Client: Which surface of the target does this antibody Fv cover? The target is a nuclear transport factor 2 family protein from an unclassified Streptomyces.

Target sequence: MSDENRNIVRQALATLLETGSTEALAPLLSEGFTHHRPGGITSTKAEWLAAVEAAIAPTAGMEVGIDHLLADGDHVVVHSRRGLPDGGPEIVVVDLWRVEQGLIAEGWEVIEPVARAAANLSWWEPDAG

Starting design: VH: QVQLVQSGAEVKKPGASVKVSCKASGYTFLHFAIHWVRQAPGQGLEWMGWISGYNGATNFAQIFQGRVTLTRDTSISTAYMDLNRLKSDDTAVYYCARLGQFGPIIPLNGLDVWGAGTTVTVSS VL: DIQMTQSPSSLSASVGDRVTITCQASQDISINLNWYQQQPGKAPKLLIYDADTLDTGVPSRFSGSGSGTDFTFTISSLQPEDIGTYYCQQYYRGHTFGGGTKLEIK

Structure prediction before any mutation:
């Protein structure tokens, strides 16, 4: 079950590569698809697809390494490192996807630029300043 | 149909340069990188570098640094590979291939569409 | 640089045989490994990406497995059209192909 859901997420997105168009992505998402980012940012299916469309070209050739690909029940987690095409800094990305009836129903994404990760350490270090 | 069409075979002398073209069709050129891979006769695949369709950013294998130039013309959806100071051991089939990666969603990193290859022969 | 060691370098098998090819990475690459088939005289073709996911239209007799440093490619029942050379490729950092496995029919 969890391996099947992992493969559903990967295979549903594999068909997107054929043309590089979000048109192929839309039928793989549920009609109520919702996407979340930190800070209470929530996107509808239409809003998220528009954001993806805008991001496709600037990320062409982005180098990606998957550190962890995990599945538990309906949820799939992708933990990756990504290098931006313009020689920008490395980022760490965690994507969490919920699958429902063979469709991607919900997503959460956390992006951390590696160069700014030290700013978060003050929560864990009493005198980090 | 997603397709990469490469320029024809080339015969060159040592010390010359060669420019191979790779014309894309059936997809939005700006959304993908084009990789270049060569194969000497009877040998395996050797990765050379890539170019972003969007902004022309490049990356190269260390052994080709300084000898290879990758460019593209977005108005005709075409990528180019220039290799200079040719040697006899540069005789190979040169392939262009599209990196199958779909933006920021989930990383899928396979060379999913290949050109038929361009034979470059370097002989005196 | 991440080196990929592919074995065996060549292999002869009969139609219907189970064929296994391995790839070993010089460091942990998680699942960031693809498999390609190159039939004689043709360009390479992507068969499997991310260690175990079949590309669209690839027959189910092909499969991949593994993570970390050790990866396996399998043809469950060899067909005559499967003759060619098979390559693994890592993409965790940079891009490196294995040396290839030439598959011949007995």
């Amino acid at each position: 079950m969890s391996d099947e859901n992992r493969n559903i997420v990967r295979q549903a997105l594999a068909t997107l590569l054929e043309t590089g168009s979000t048109e192929a992505l839309a039928p793989l998402l549920s009609e109520g698809f919702t996407h979340h980012r930190p800070g209470g940012i929530t996107s509808t299916k239409a809003e998220w697809l528009a954001a993806v469309e805008a991001a496709i070209a600037p990320t062409a050739g982005m180098e990606v390494g998957i550190d962890h690909l995990l599945a538990d029940g309906d949820h799939v987690v992708v933990h990756s490192r990504r290098g931006l095409p313009d020689g920008g800094p490395e980022i760490v990305v965690v994507d969490l996807w919920r699958v429902e009836q063979g469709l991607i129903a919900e997503g959460w994404e956390v992006i951390e630029p590696v160069a700014r990760a030290a700013a978060n350490l003050s929560w864990w270090e009493p005198d980090a300043g | 149909q997603v397709q990469l069409v490469q320029s024809g075979a080339e015969v060159k002398k040592p010390g010359a340069s060669v420019k191979v073209s790779c014309k894309a069709s059936g997809y939005t050129f700006l959304h993908f990188a084009i990789h270049w891979v060569r194969q000497a006769p009877g040998q395996g695949l050797e990765w050379m570098g890539w170019i972003s369709g969007y902004n022309g950013a490049t990356n190269f294998a260390q052994i080709f640094q300084g000898r290879v130039t990758l460019t593209r013309d977005t108005s005709i959806s075409t990528a180019y590979m220039d290799l200079n100071r040719l040697k006899s051991d540069d005789t190979a089939v040169y392939y262009c291939a599209r990196l199958g990666q779909f933006g920021p969603i989930i990383p899928l990193n396979g060379l999913d569409v290949w050109g038929a290859g361009t034979t470059v022969t370097v002989s005196s | 640089d991440i080196q990929m060691t592919q074995s065996p370098s060549s292999l002869s098998a009969s139609v219907g045989d189970r064929v296994t090819i391995t790839c070993q990475a010089s460091q942990d690459i998680s699942i960031n490994l693809n498999w390609y088939q190159q039939q004689p005289g043709k360009a390479p073709k992507l068969l499997i990406y991310d260690a175990d996911t079949l590309d669209t239209g690839v027959p189910s007799r092909f499969s991949g497995s593994g993570s970390g440093t050790d990866f396996t490619f399998t043809i469950s029942s060899l067909q005559p059209e499967d003759i060619g050379t098979y390559y693994c490729q890592q993409y965790y950092r940079g891009h490196t192909f294995g040396g290839g496995t030439k598959l011949e029919i007995k």

Consultant: It covers a largely hydrophobic region between helices and strands, along with neighboring loops and charged residues. All structures and shifts in binding here are computed predictions, unconfirmed by measurement. Binder residues are marked HC for heavy chain or LC for light chain, and unmarked residues belong to the target. Numbering is sequential along each chain.

Client: What does HC Pro104Ile do? The proline, in CDR-H3, rests against Ala55.

Consultant: The ranking hardly moves, so the starting design remains the current lead. Isoleucine meets Thr59 and Met62, and its backbone hydrogen-bonds to Arg82, but HC Ile105 loses Leu13. These effects may cancel.

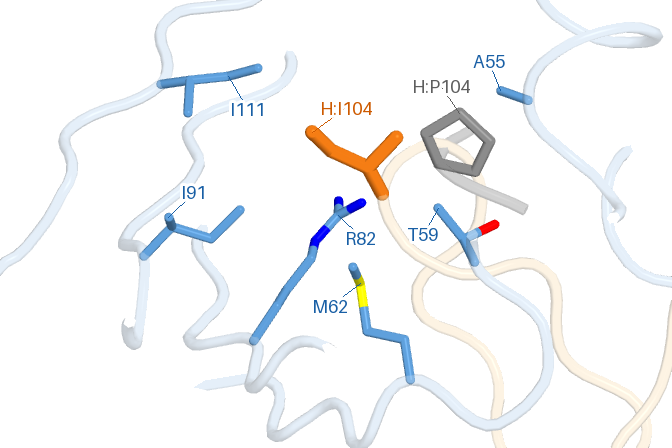
HC Pro104Ile near Ala55, Thr59, Met62 and Arg82, with the old side chain gray, the new one orange and target residues blue. Here and below, any dashes link polar atoms that lie close in one sampled model; the text counts only contacts that most of the models share.

Client: And HC Asn55Gln, where the CDR-H2 asparagine only grazes Asp86?

Consultant: Predicted affinity rises, and the change is kept. Glutamine lies against Asp86 and hydrogen-bonds to the Pro58 backbone. Its extra reach probably outweighs the loss of the bond between HC Ser52 and the Ala60 backbone.

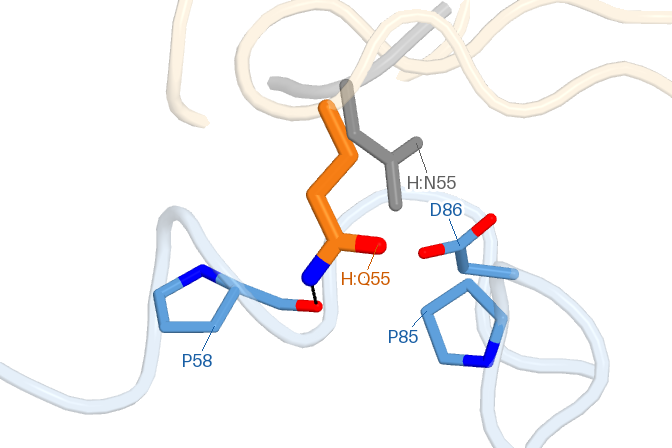
HC Asn55Gln with target Pro58, Pro85 and Asp86.

Client: In CDR-H1, HC Leu30Thr replaces a leucine that just brushes Ala57 and Ala60. What follows?

Consultant: It is computed to be about neutral and is not kept. Threonine is equally peripheral, which may explain the indifference, although HC Phe102 loses contact with Ile56.

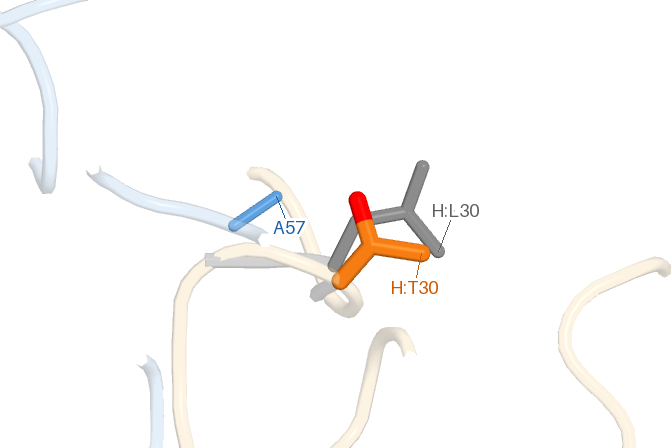
HC Leu30Thr beside target Ala57.

Client: What about LC Tyr91Lys? That CDR-L3 tyrosine has only marginal contact with Val64.

Consultant: This design ranks higher and becomes the current lead. Lysine also scarcely reaches Val64, so its own contacts do not explain the gain. The effect may be indirect: HC Phe102 picks up Thr22 and Leu25, and HC Pro107 picks up Val78.

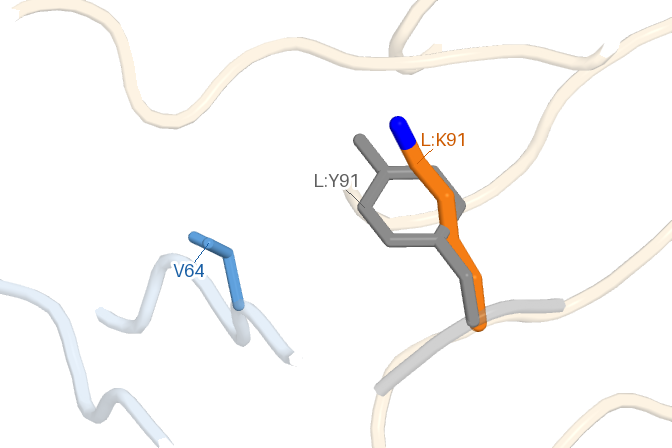
LC Tyr91Lys beside target Val64.

Client: HC Tyr54Leu removes a CDR-H2 ring that lies on Ala57 and Pro58. How does it fare?

Consultant: Predicted affinity holds about steady, and tyrosine stays. Leucine covers the same pair, suggesting that a nonpolar surface suffices here. Elsewhere, LC Arg93 loses its salt bridge with Glu90.

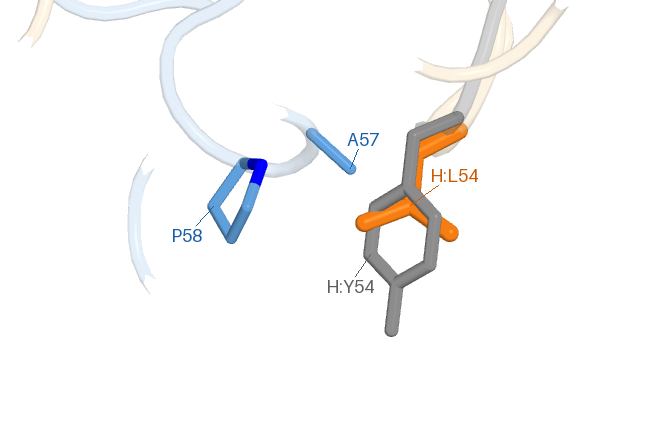
HC Tyr54Leu with target Ala57 and Pro58.

Client: What happens with HC Gly103Leu? This CDR-H3 glycine hydrogen-bonds to Arg82 through its backbone.

Consultant: The change is expected to enhance affinity and joins the current lead. Leucine keeps that bond and adds packing against Thr59 and Met62, plausibly filling space that glycine leaves empty. HC Pro104 shifts from Ala55 to Trp48 and Val52, and HC Asn59 gains a bond to Glu63, while HC Ile105 loses Val52 and LC Thr56 loses its bond to Glu18.

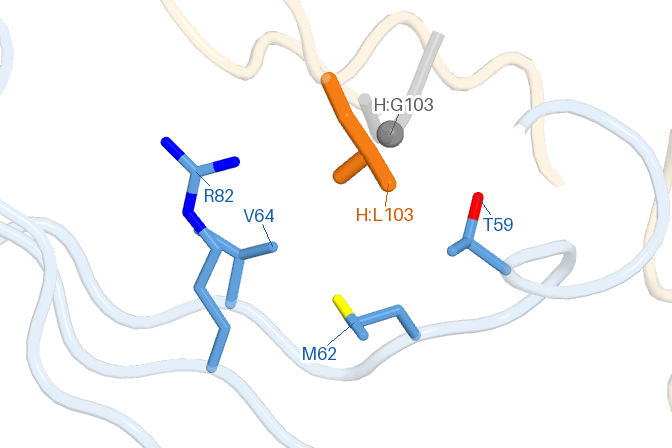
HC Gly103Leu among target Thr59, Met62, Val64 and Arg82.

Client: In the same loop, HC Gln101Arg replaces a glutamine that hydrogen-bonds to the backbones of Gly61 and Met62. What is the result?

Consultant: Predicted affinity falls sharply, so glutamine stays. Arginine contacts Leu17 and Ile56 and hydrogen-bonds to Ile56 and Thr59, but the original bonds vanish, and HC Phe102 loses Leu16 and Leu25. The longer, charged side chain seems to make its contacts at its neighbor's expense.

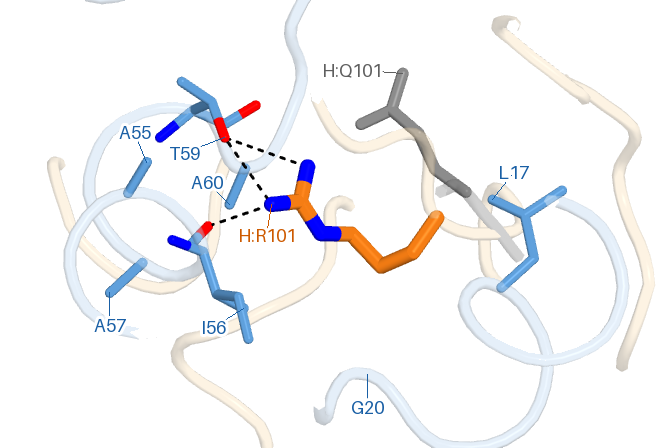
HC Gln101Arg with target residues including Leu17, Ile56 and Thr59.

Client: And HC Ser52Leu, at a CDR-H2 serine that now only skims Ala60?

Consultant: It ranks far lower and is dropped. Leucine touches Gly61, but HC Trp50 and HC Gln101 both lose that residue, and HC Asn59 loses its bond to Glu63. The added bulk probably crowds its neighbors off this target segment.

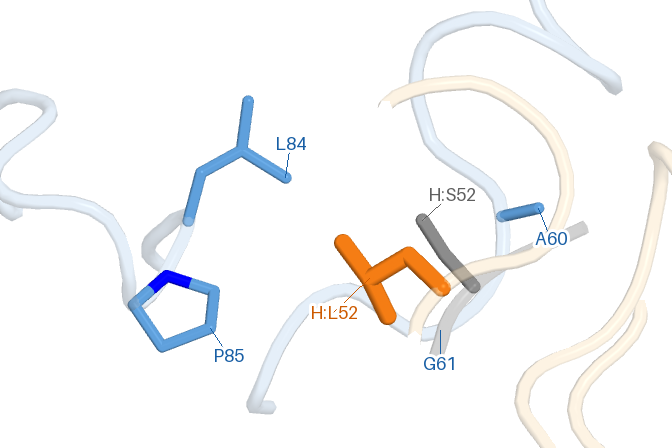
HC Ser52Leu near target Ala60, Gly61, Leu84 and Pro85.

Client: How does the HC Leu108Phe trial go? The CDR-H3 leucine sits against a helix, at Leu13, Ala14 and Leu17.

Consultant: The change is computed to be unfavorable, so leucine remains. Phenylalanine keeps Leu13 and Ala14 but not Leu17, and HC Leu103 loses Thr59. A flat ring may fit this helix less well than a branched side chain.

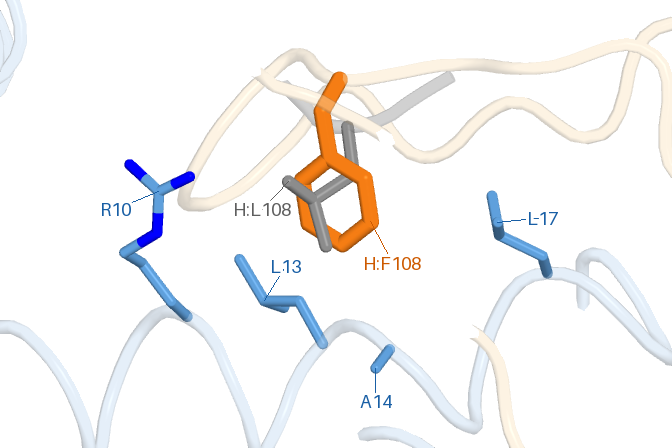
HC Leu108Phe alongside target Arg10, Leu13, Ala14 and Leu17.

Client: What of HC Phe102Ile, where the CDR-H3 ring contacts Leu16 and Leu25?

Consultant: That is expected to hurt considerably, and it is set aside. Isoleucine touches Leu13, Leu16 and Leu17 but misses Leu25. HC Pro104 loses Trp48 and Val52, and HC Ile105 loses its backbone bond to Trp97. The ring's reach may help seat the whole loop tip.

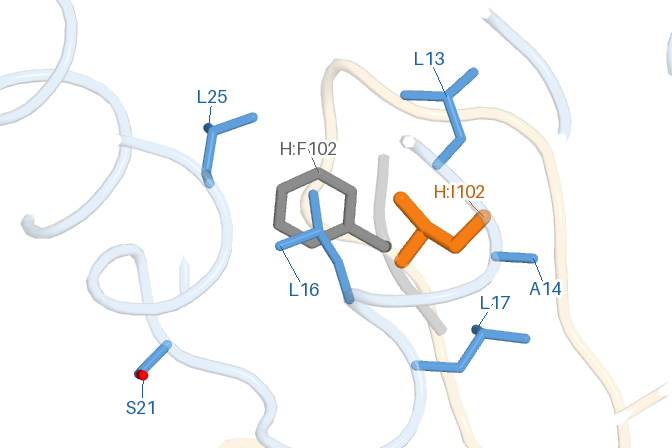
HC Phe102Ile with target residues including Leu13, Leu16, Leu17 and Leu25.

Client: LC Ser30Ile alters a CDR-L1 serine that lies against Asp67 and hydrogen-bonds to the Ile66 and Asp67 backbones. What does it do?

Consultant: The design ranks about level, leaving the current lead in place. Isoleucine still touches Asp67 without those bonds, while HC Phe102 gains Leu17 and HC Pro107 loses Arg82. The serine's bonds may bring little net benefit, since water can make similar ones.

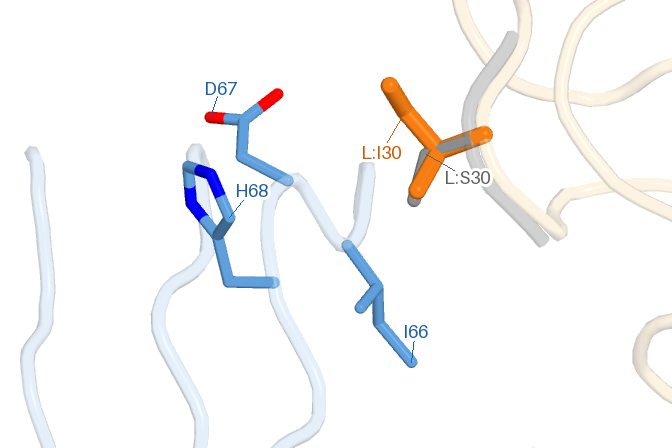
LC Ser30Ile beside target Ile66, Asp67 and His68.

Client: And HC Leu108Pro, replacing the leucine on Leu13, Ala14 and Leu17?

Consultant: It is expected to reduce affinity greatly and is not adopted. Proline leaves that helix and touches only Val64. HC Phe102 also loses Leu25, and HC Gln101 its bond to Gly61. As with phenylalanine, Leu17 contact is lost, and proline's backbone constraint may distort the loop too.

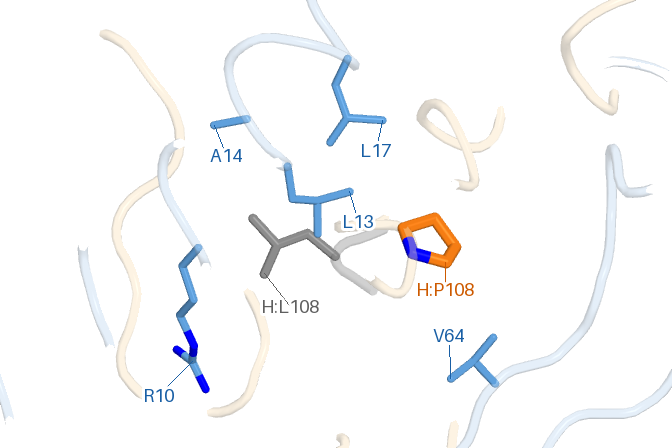
HC Leu108Pro with target Arg10, Leu13, Ala14, Leu17 and Val64.

Client: HC Thr58Ser trims a CDR-H2 threonine in faint contact with Pro85 and Asp86. Does it matter?

Consultant: Predicted affinity is essentially unchanged, and threonine is retained. Serine makes no consistent target contact, so the methyl group probably contributes little. Elsewhere, HC Phe32 gains Gly20.

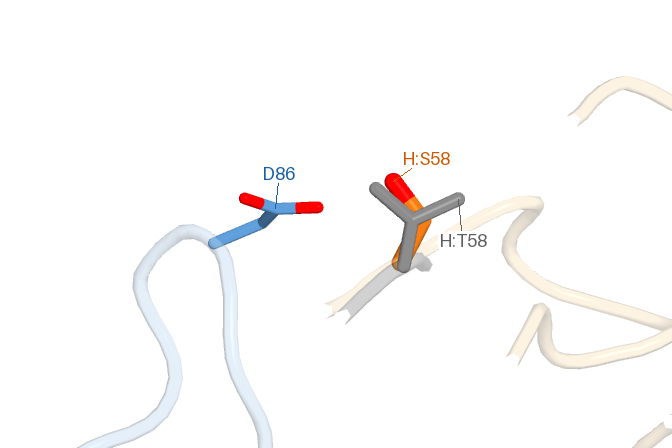
HC Thr58Ser near target Asp86.

Client: What about HC Ser52Tyr, at the serine that lightly touches Ala60?

Consultant: It is computed to be strongly unfavorable, so serine stays. Tyrosine bonds to the Pro58 backbone and contacts Ala60, Gly61 and Pro85. However, HC Gln55 loses its own Pro58 bond, HC Gln101 its Gly61 bond, and HC Trp50 its packing on Glu63. Both bulky replacements thus appear to displace useful neighbors.

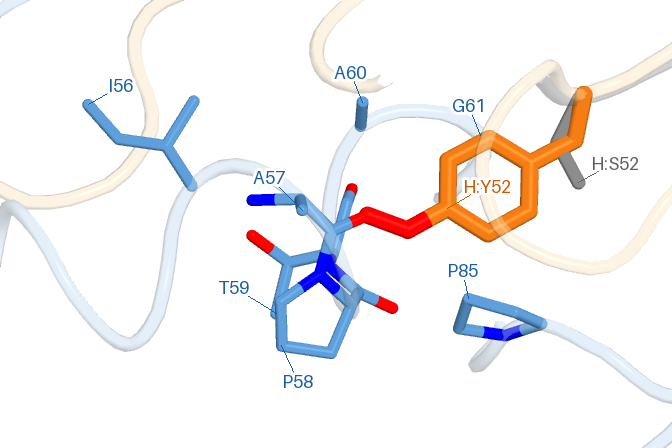
HC Ser52Tyr with target residues including Pro58, Ala60, Gly61 and Pro85.

Client: And LC Ser30Arg, at the serine bonded to the Ile66 and Asp67 backbones?

Consultant: It is expected neither to help nor to hurt, and the current lead stands. Arginine lies against both residues and trades the backbone bonds for a salt bridge with Asp67. Together with the isoleucine trial, this suggests a tolerant position.

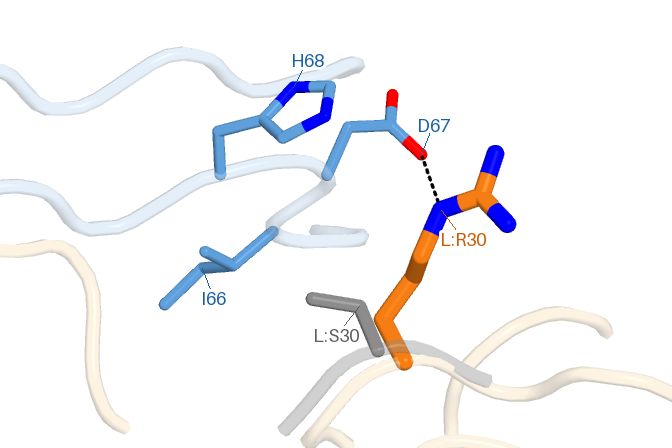
LC Ser30Arg beside target Ile66, Asp67 and His68.

Client: Which design is best overall?

Consultant: The one carrying HC Asn55Gln/Gly103Leu and LC Tyr91Lys. It ranks far higher than the start, and its interface is predicted with confidence.

Its sequence is: VH: QVQLVQSGAEVKKPGASVKVSCKASGYTFLHFAIHWVRQAPGQGLEWMGWISGYQGATNFAQIFQGRVTLTRDTSISTAYMDLNRLKSDDTAVYYCARLGQFLPIIPLNGLDVWGAGTTVTVSS VL: DIQMTQSPSSLSASVGDRVTITCQASQDISINLNWYQQQPGKAPKLLIYDADTLDTGVPSRFSGSGSGTDFTFTISSLQPEDIGTYYCQQKYRGHTFGGGTKLEIK

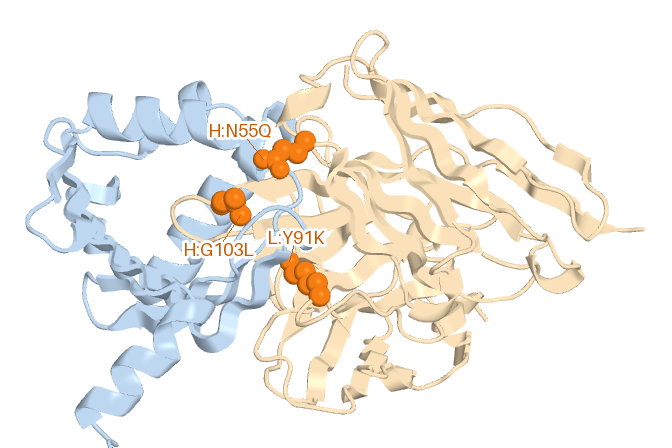
The whole final complex, with the target pale blue, the binder pale orange and side chains that differ from the start as orange spheres.

Client: So what does this target want from a binder?

Consultant: The predictions favor a hydrophobic CDR-H3 with well-matched shapes: HC Phe102 reaching Leu16 and Leu25, HC Leu103 against Thr59 and Met62, and HC Leu108 along Leu13, Ala14 and Leu17. HC Ile105, HC Ile106 and HC Pro107 extend that core, though no trial varies them. Around it, the predictions favor glutamines at HC 55 and HC 101 to bond with the target's backbone, a small residue at HC 52 and, for unclear reasons, lysine over tyrosine at LC 91.

They argue against bulk at HC 52, arginine at HC 101, isoleucine at HC 102, and phenylalanine or proline at HC 108. The changes tried at HC 30, 54, 58 and 104 and at LC 30 make little difference. In these models, a side chain's new contacts need weighing against whatever its neighbors lose.